# Reading nanobody substitutions against SecB

A binder for this site on SecB, a preprotein translocase subunit from Bacteroidota, faces a mixed surface of greasy, polar and charged groups. It must bury the greasy ones without stranding the others away from water. All structures and binding changes here come from computer prediction, not laboratory measurement.

Target: MENNKNNLESGFKINNLLLLESTFSRVINVTFDNPEVVQNIDVDVNVSVNENTVVVTEEIKYNQTFNEIQEVSAIIKMVGVFEKFGDSELDLENFGNINGAAIIFPYIREHLTNLTSKAGLGLIIIPPFNFTKKEK

Starting nanobody: QVQLAESGGGLVQPGGSLRLSCSASGGGSSVSAMGWYRQAPGKQRELVASINLFFGGRTNYADSVKGRFTISRDNVEKRVYLEMNNLKPEDTAVYYCNARVKDDRYWGQGTQVTVSS

Here is the predicted structure of the unmutated complex.
Amino acid sequence: MENNKNNLESGFKINNLLLLESTFSRVINVTFDNPEVVQNIDVDVNVSVNENTVVVTEEIKYNQTFNEIQEVSAIIKMVGVFEKFGDSELDLENFGNINGAAIIFPYIREHLTNLTSKAGLGLIIIPPFNFTKKEK
Amino acid sequence: QVQLAESGGGLVQPGGSLRLSCSASGGGSSVSAMGWYRQAPGKQRELVASINLFFGGRTNYADSVKGRFTISRDNVEKRVYLEMNNLKPEDTAVYYCNARVKDDRYWGQGTQVTVSS
């Protein structure tokens, strides 16, 4: 093995990725073919750092409303546990908020798509999210 | 804040075709739907076609344009198109692009479509 410990480059690995919450509900008659249907996605990311370990908790709330009635609701929360390797200095909190969040997001997207497909809502694919912008 | 820019309107003979284009900037991943509305002089703005970006591109059309108009989206850019075929004089209107972000709707400046001999 090459002498990676003397290399100033660093990286991270995923030690664990866990589903913490998966809640889903829909009304019996969901409105599809109406442009007044309101869809909202809220993304929340929380980062905790302990030594070389970065714990990233990511929550997505999906809500679909028609005539002020919530017709579909989902909450999906996952946690990723990342570990830094290498000797260079890194802002681990920033790493968690950007890289960690971006790594977790596709798993949440797939889970929501799976739930909505099973619920007969068709294939719902939430678009990519830019975690580098200050828009929480 | 979402900003919308329409293009592609113009004057065309009955039976002709036009393609409208609308690009959206801003709104990020929160833009859930885009569509086209039209308003003829003295009439209320009415839906022409919409596409739901969260429902995998599910479309909705006004009865008066079904089979003649097609809404589609660009897979790379936040842009939608309205392909208008077999145009009729009653299609004459200002066509407005619309985007939905959460509870809010955003409108473009509009593009004139005139179908006349």

Numbering is sequential along each chain, not by an antibody scheme. Substitutions are always in the binder, and each mutant is compared with the parent sequence, the best design so far. The starting nanobody has no reliably predicted placement on SecB.

## Phe54→Gln, Arg58→Tyr and Lys102→Asn

Is this mutant predicted to bind worse than the parent sequence?

Result: Yes, worse. The substitutions remove an aromatic ring from CDR2 and positive charges from CDR2 and CDR3. Neither design docks convincingly, so contacts cannot explain the loss.

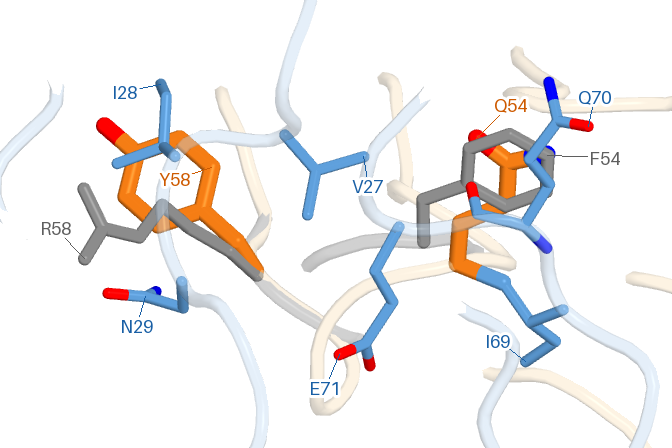
Phe54→Gln and Arg58→Tyr near target Val27, Ile28, Asn29 and Glu71, with the old binder overlaid on the new pose, old side chains gray, new ones orange and target residues blue. Each close-up shows one of several predicted models, with close polar atoms joined by dashes; some don't hold up in repeat predictions, and the text doesn't count them.

## Asp103→Glu

Is this mutant a weaker or stronger partner for SecB?

Result: Stronger, the prediction suggests, and it becomes the parent sequence. A credible pose emerges, with CDR3's Glu103 resting against target Val38. Glutamate keeps the charge and adds a methylene, which may supply useful reach.

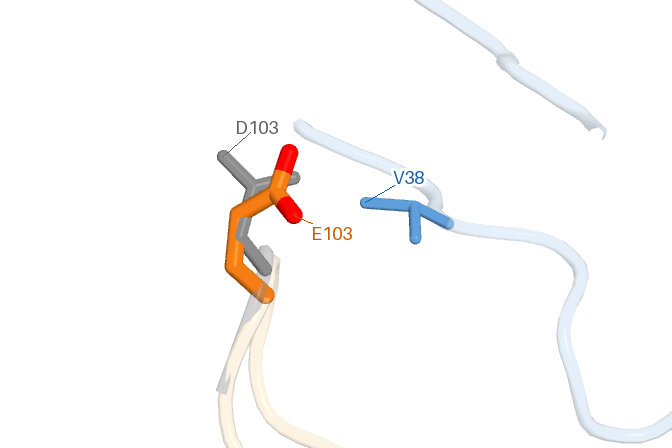
Asp103→Glu beside target Val38.

## Ser29→Phe and Phe55→Arg

Suppose both substitutions are present. Does the nanobody become a poorer binder?

Result: No, a better one by prediction, and both are kept. In CDR1, Ser29 touches only target Pro127, whereas Phe29 nestles among Ile41, Val43, Phe105 and Ile126 through Phe129, a hydrophobic pocket well suited to a ring.

In CDR2, Arg55 retains the old phenylalanine's contacts with target Phe32 and Ile124, loses Gln64 and hydrogen-bonds to the Leu121 backbone. This mutant alone cannot apportion the credit.

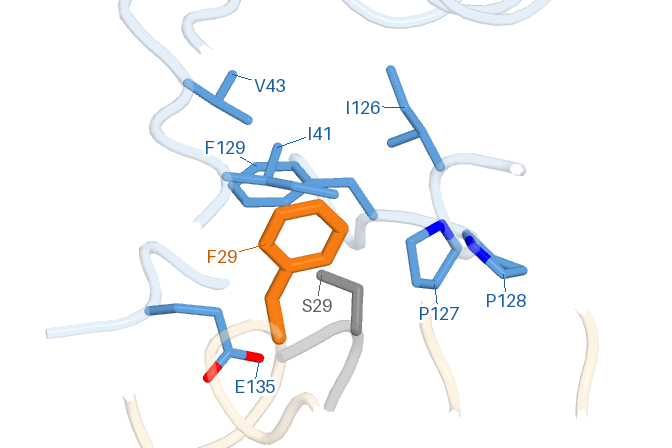
Ser29→Phe with target Ile41, Val43 and Ile126 through Phe129.

## Phe29→Gly and Phe54→Met

What is the binding outcome of this pair?

Result: A large predicted reduction. The pose becomes unreliable. Glycine leaves nothing to fill the pocket, while methionine replaces a ring lying against target Gln39, Asn40, Ile41 and Pro127. Either change could contribute, and the parent sequence stands.

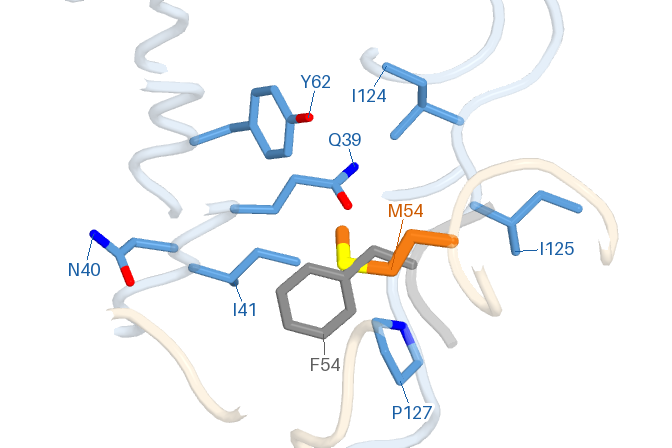
Phe54→Met with target Gln39, Asn40, Ile41, Tyr62 and Pro127.

## Phe29→Ser

Does this reversion leave SecB bound more firmly?

Result: No, far less firmly in the model. Serine hydrogen-bonds to the target's Pro128 backbone but gives up the ring's hydrophobic contacts. Because Arg55 remains, this isolates the value of Phe29, which stays. A polar bond apparently cannot replace a filled pocket.

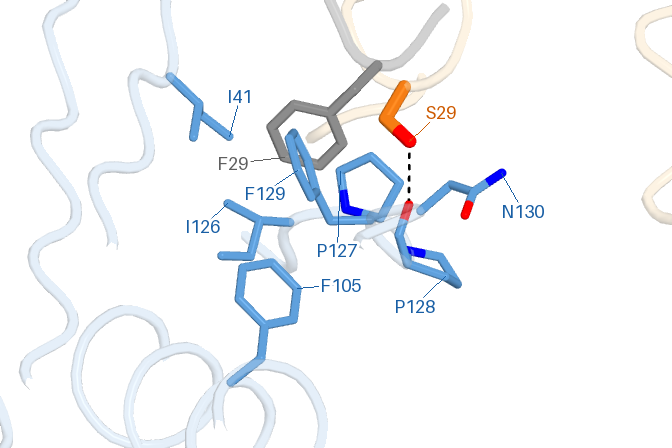
Phe29→Ser with target Ile41, Phe105 and Ile126 through Asn130.

## Phe29→Leu and Arg105→Val

Is this mutant expected to bind worse than the parent sequence?

Result: Yes, worse. Leu29, although hydrophobic, makes no lasting contact with the pocket. In CDR3, valine forfeits Arg105's salt bridge to target Glu36 and its hydrogen bond to the Pro35 backbone. Either loss may matter, and neither substitution is kept.

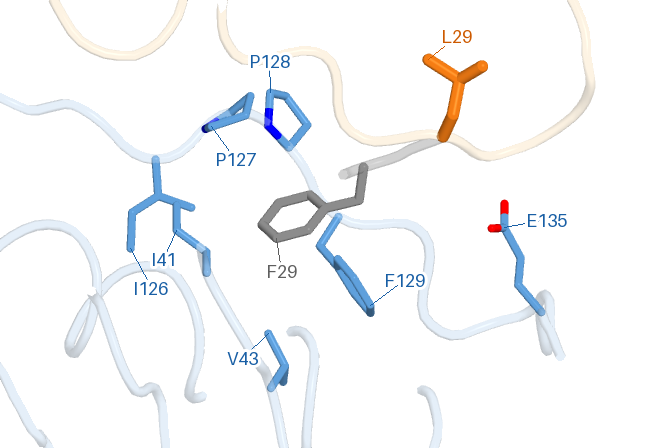
Phe29→Leu with target Ile41, Val43, Pro127 and Phe129.

## Phe29→Tyr

Does tyrosine make a weaker or stronger partner?

Result: Much weaker, as modelled, so phenylalanine stays. Tyr29 still meets target Ile41, Val43 and Phe129 and reaches Glu135, but loses Phe105, Ile126, Pro127 and Pro128. Its hydroxyl probably suits the greasy pocket poorly and displaces the ring.

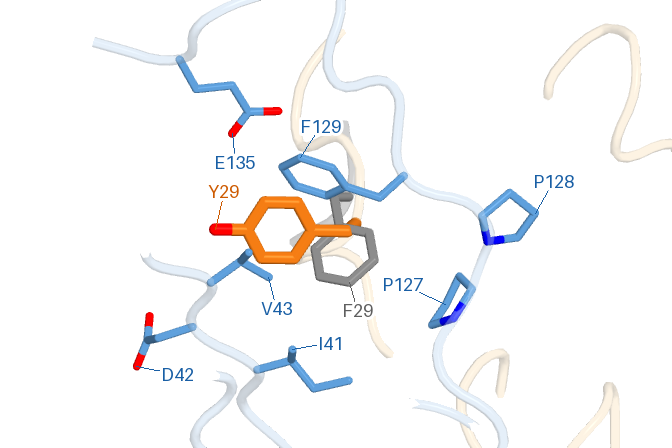
Phe29→Tyr with target Ile41, Val43, Phe129 and Glu135.

## Leu53→Phe

Suppose CDR2 carries this substitution. Is the binder poorer?

Result: No, it is predicted to be better, and Phe53 is carried forward. Both side chains only graze target Ile125 and Pro127, so direct contact does not explain the gain. The effect may be indirect, as binder Arg100 gains a salt bridge with target Glu36.

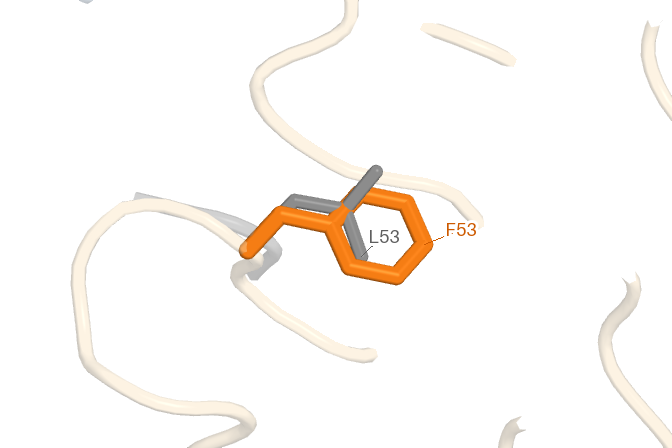
Leu53→Phe, with no target residue near enough to draw.

## Ser30→Thr and Arg58→Gly

How does binding respond to this pair?

Result: With a large predicted reduction, so neither is kept. Ser30 only brushes target Lys136, while Thr30 touches Pro127 and hydrogen-bonds to Glu135. Glycine, however, abandons Arg58's salt bridge with target Asp33.

The pose shifts, and binder Phe29 loses target Ile41, Val43 and Phe105. The new bonds seem poor compensation for that disturbance, whichever substitution causes it.

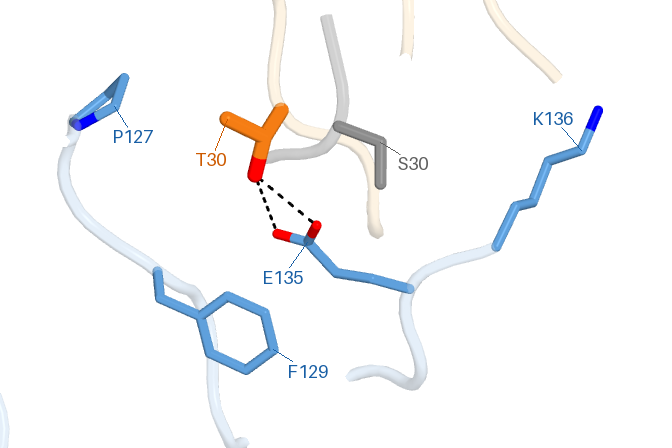
Ser30→Thr with target Pro127, Phe129, Glu135 and Lys136.

## Asn52→Tyr and Arg58→His

Do these CDR2 substitutions hold SecB more firmly?

Result: No, far less firmly by prediction, and the parent sequence remains. Asn52 hydrogen-bonds to target Gln39, whereas the bulkier tyrosine merely skims Asp33, Asn34 and Gln39. His58 exchanges the salt bridge with Asp33 for a hydrogen bond.

Binder Arg55 now pairs with Asp33 and leaves target Leu121 and Ile124, suggesting that the disruption spreads along the loop.

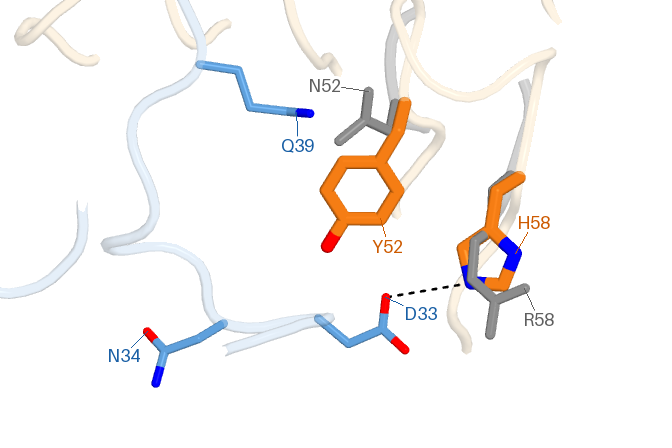
Asn52→Tyr and Arg58→His with target Asp33, Asn34 and Gln39.

## Phe29→Val, Phe53→Val and Phe54→Leu

Is this mutant worse at binding than the parent sequence?

Result: Yes, far worse in the prediction, and it is dropped. No dependable pose survives. Smaller aliphatic groups replace the rings in the pocket and beside target Ile41 and Pro127. Hydrophobicity alone seems insufficient, although the individual effects cannot be separated.

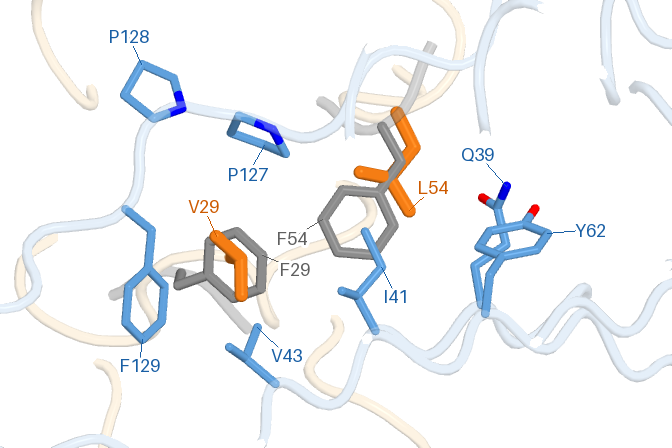
Phe29→Val and Phe54→Leu with target Gln39, Ile41, Val43, Tyr62 and Pro127 through Phe129.

## Arg55→Trp and Gly56→Val

Is this mutant a weaker or stronger partner?

Result: Stronger, the model indicates, and both enter the parent sequence. Arg55 touches target Ile124 and bonds to the Leu121 backbone. Trp55 instead spreads across Phe32, Thr116 and Leu121 through Ile124, and hydrogen-bonds to Gln64. Indole suits such a greasy surface with a polar edge.

Gly56 scarcely reaches target Ile125, but Val56 lies against Leu123 and Ile125 and forms a backbone-to-backbone hydrogen bond with Leu123. Binder Arg58 leaves target Asp33 for Phe32 and the Leu121 backbone. Both substitutions plausibly help, but neither is tested alone.

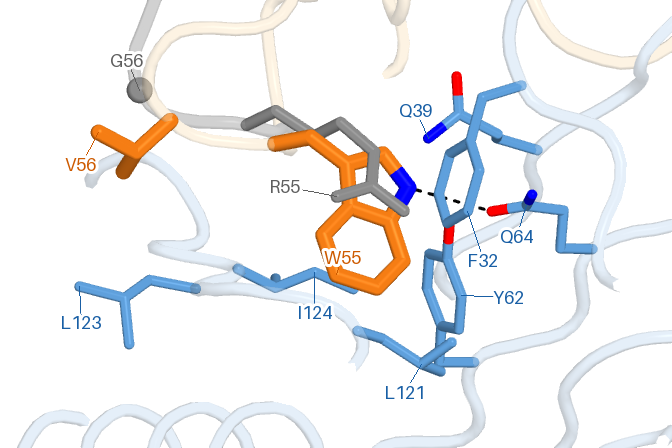
Arg55→Trp and Gly56→Val with target Phe32, Gln64, Leu121, Leu123 and Ile124.

## Arg100→Ala

Suppose this CDR3 arginine becomes alanine. Is the binder poorer?

Result: No, it is predicted to be about as good, and the parent sequence is unchanged. Alanine loses the salt bridge to target Glu36 and the hydrogen bond to the Pro35 backbone. Those bonds may be worth little, or offset by binder Arg105's new bond to the target's Val37 backbone.

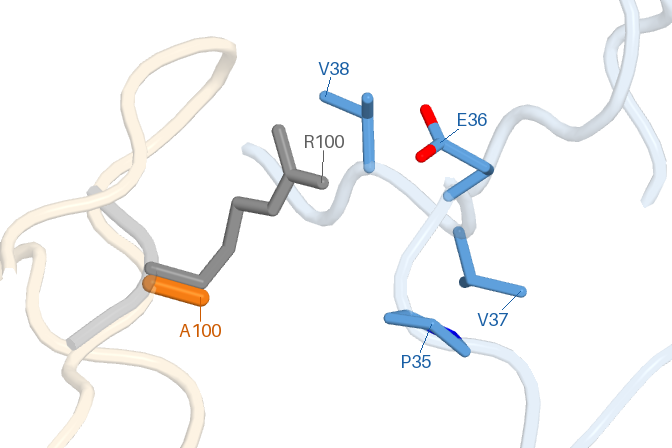
Arg100→Ala with target Pro35 through Val38.

## Ser32→Ala, Arg100→Ala and Val101→Asp

What do these substitutions together do to binding?

Result: They bring a predicted improvement, and all are kept. In CDR1, Ala32 touches target Gln39 as serine does. Ala100 again gives up Pro35 and Glu36, while binder Arg105 gains target Val37. Neither valine nor aspartate at 101 holds a steady target contact, so the contacts leave the gain unexplained.

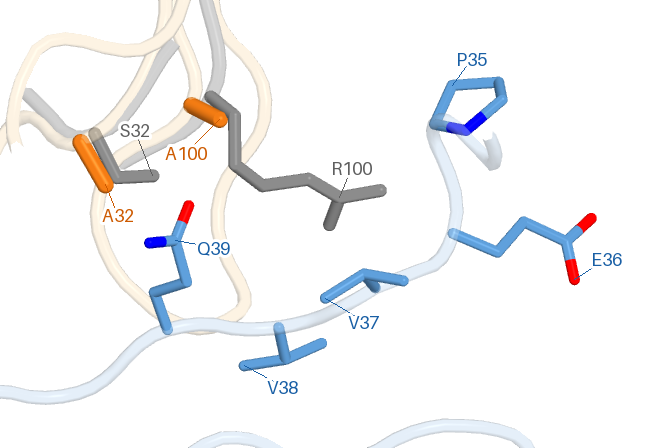
Arg100→Ala and Ser32→Ala with target Pro35 through Gln39.

## Ala32→Ser

Does restoring serine leave SecB bound more firmly?

Result: No, about as firmly in the model, so alanine stays. Serine keeps the contact with target Gln39 and adds a hydrogen bond, to no evident benefit. Since this reversion and Arg100→Ala alone are both roughly neutral, the preceding gain probably involves Asp101, perhaps through the shape or charge of CDR3.

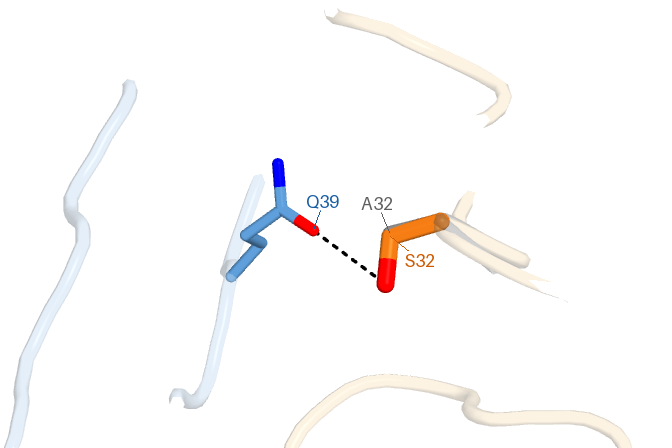
Ala32→Ser beside target Gln39.

## What SecB wants from a binder

The best design is the mutant that adds Ser32→Ala, Arg100→Ala and Val101→Asp. It has a confidently modelled interface and is predicted to bind far better than the start.

Final nanobody: QVQLAESGGGLVQPGGSLRLSCSASGGGFSVAAMGWYRQAPGKQRELVASINFFWVGRTNYADSVKGRFTISRDNVEKRVYLEMNNLKPEDTAVYYCNAADKEDRYWGQGTQVTVSS

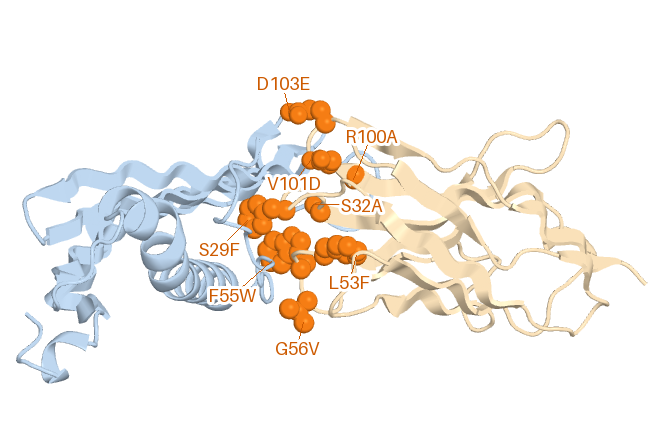
The final complex, with the target pale blue, the binder pale orange and side chains that differ from the start as orange spheres.

The predictions favor an aromatic core. Binder position 29 calls for phenylalanine in the pocket around target Ile41, Val43 and Phe105. In CDR2, Phe54, Trp55 and Val56 cover neighboring hydrophobic surface, while the backbones of 54 and 56 pair with target Ile125 and Leu123. Phe53 seems to help indirectly.

Polar contacts surround this core. Binder Asn52 bonds to target Gln39, Arg58 to the Leu121 backbone, and Arg105 to the Pro35 and Val37 backbones, while Lys102 pairs with target Asp42. Their individual worth is untested. Acidic residues at binder 101 and 103 are favored despite lacking steady contacts in the final model. Position 32 accepts alanine or serine, and 100 tolerates alanine.

The predictions discourage shrinking Phe29 or giving it a hydroxyl. Replacing Asn52, Phe54 or Arg58 also looks risky, though these change only alongside other substitutions. Above all, they weigh against trading well-fitted hydrophobic contact for an extra hydrogen bond.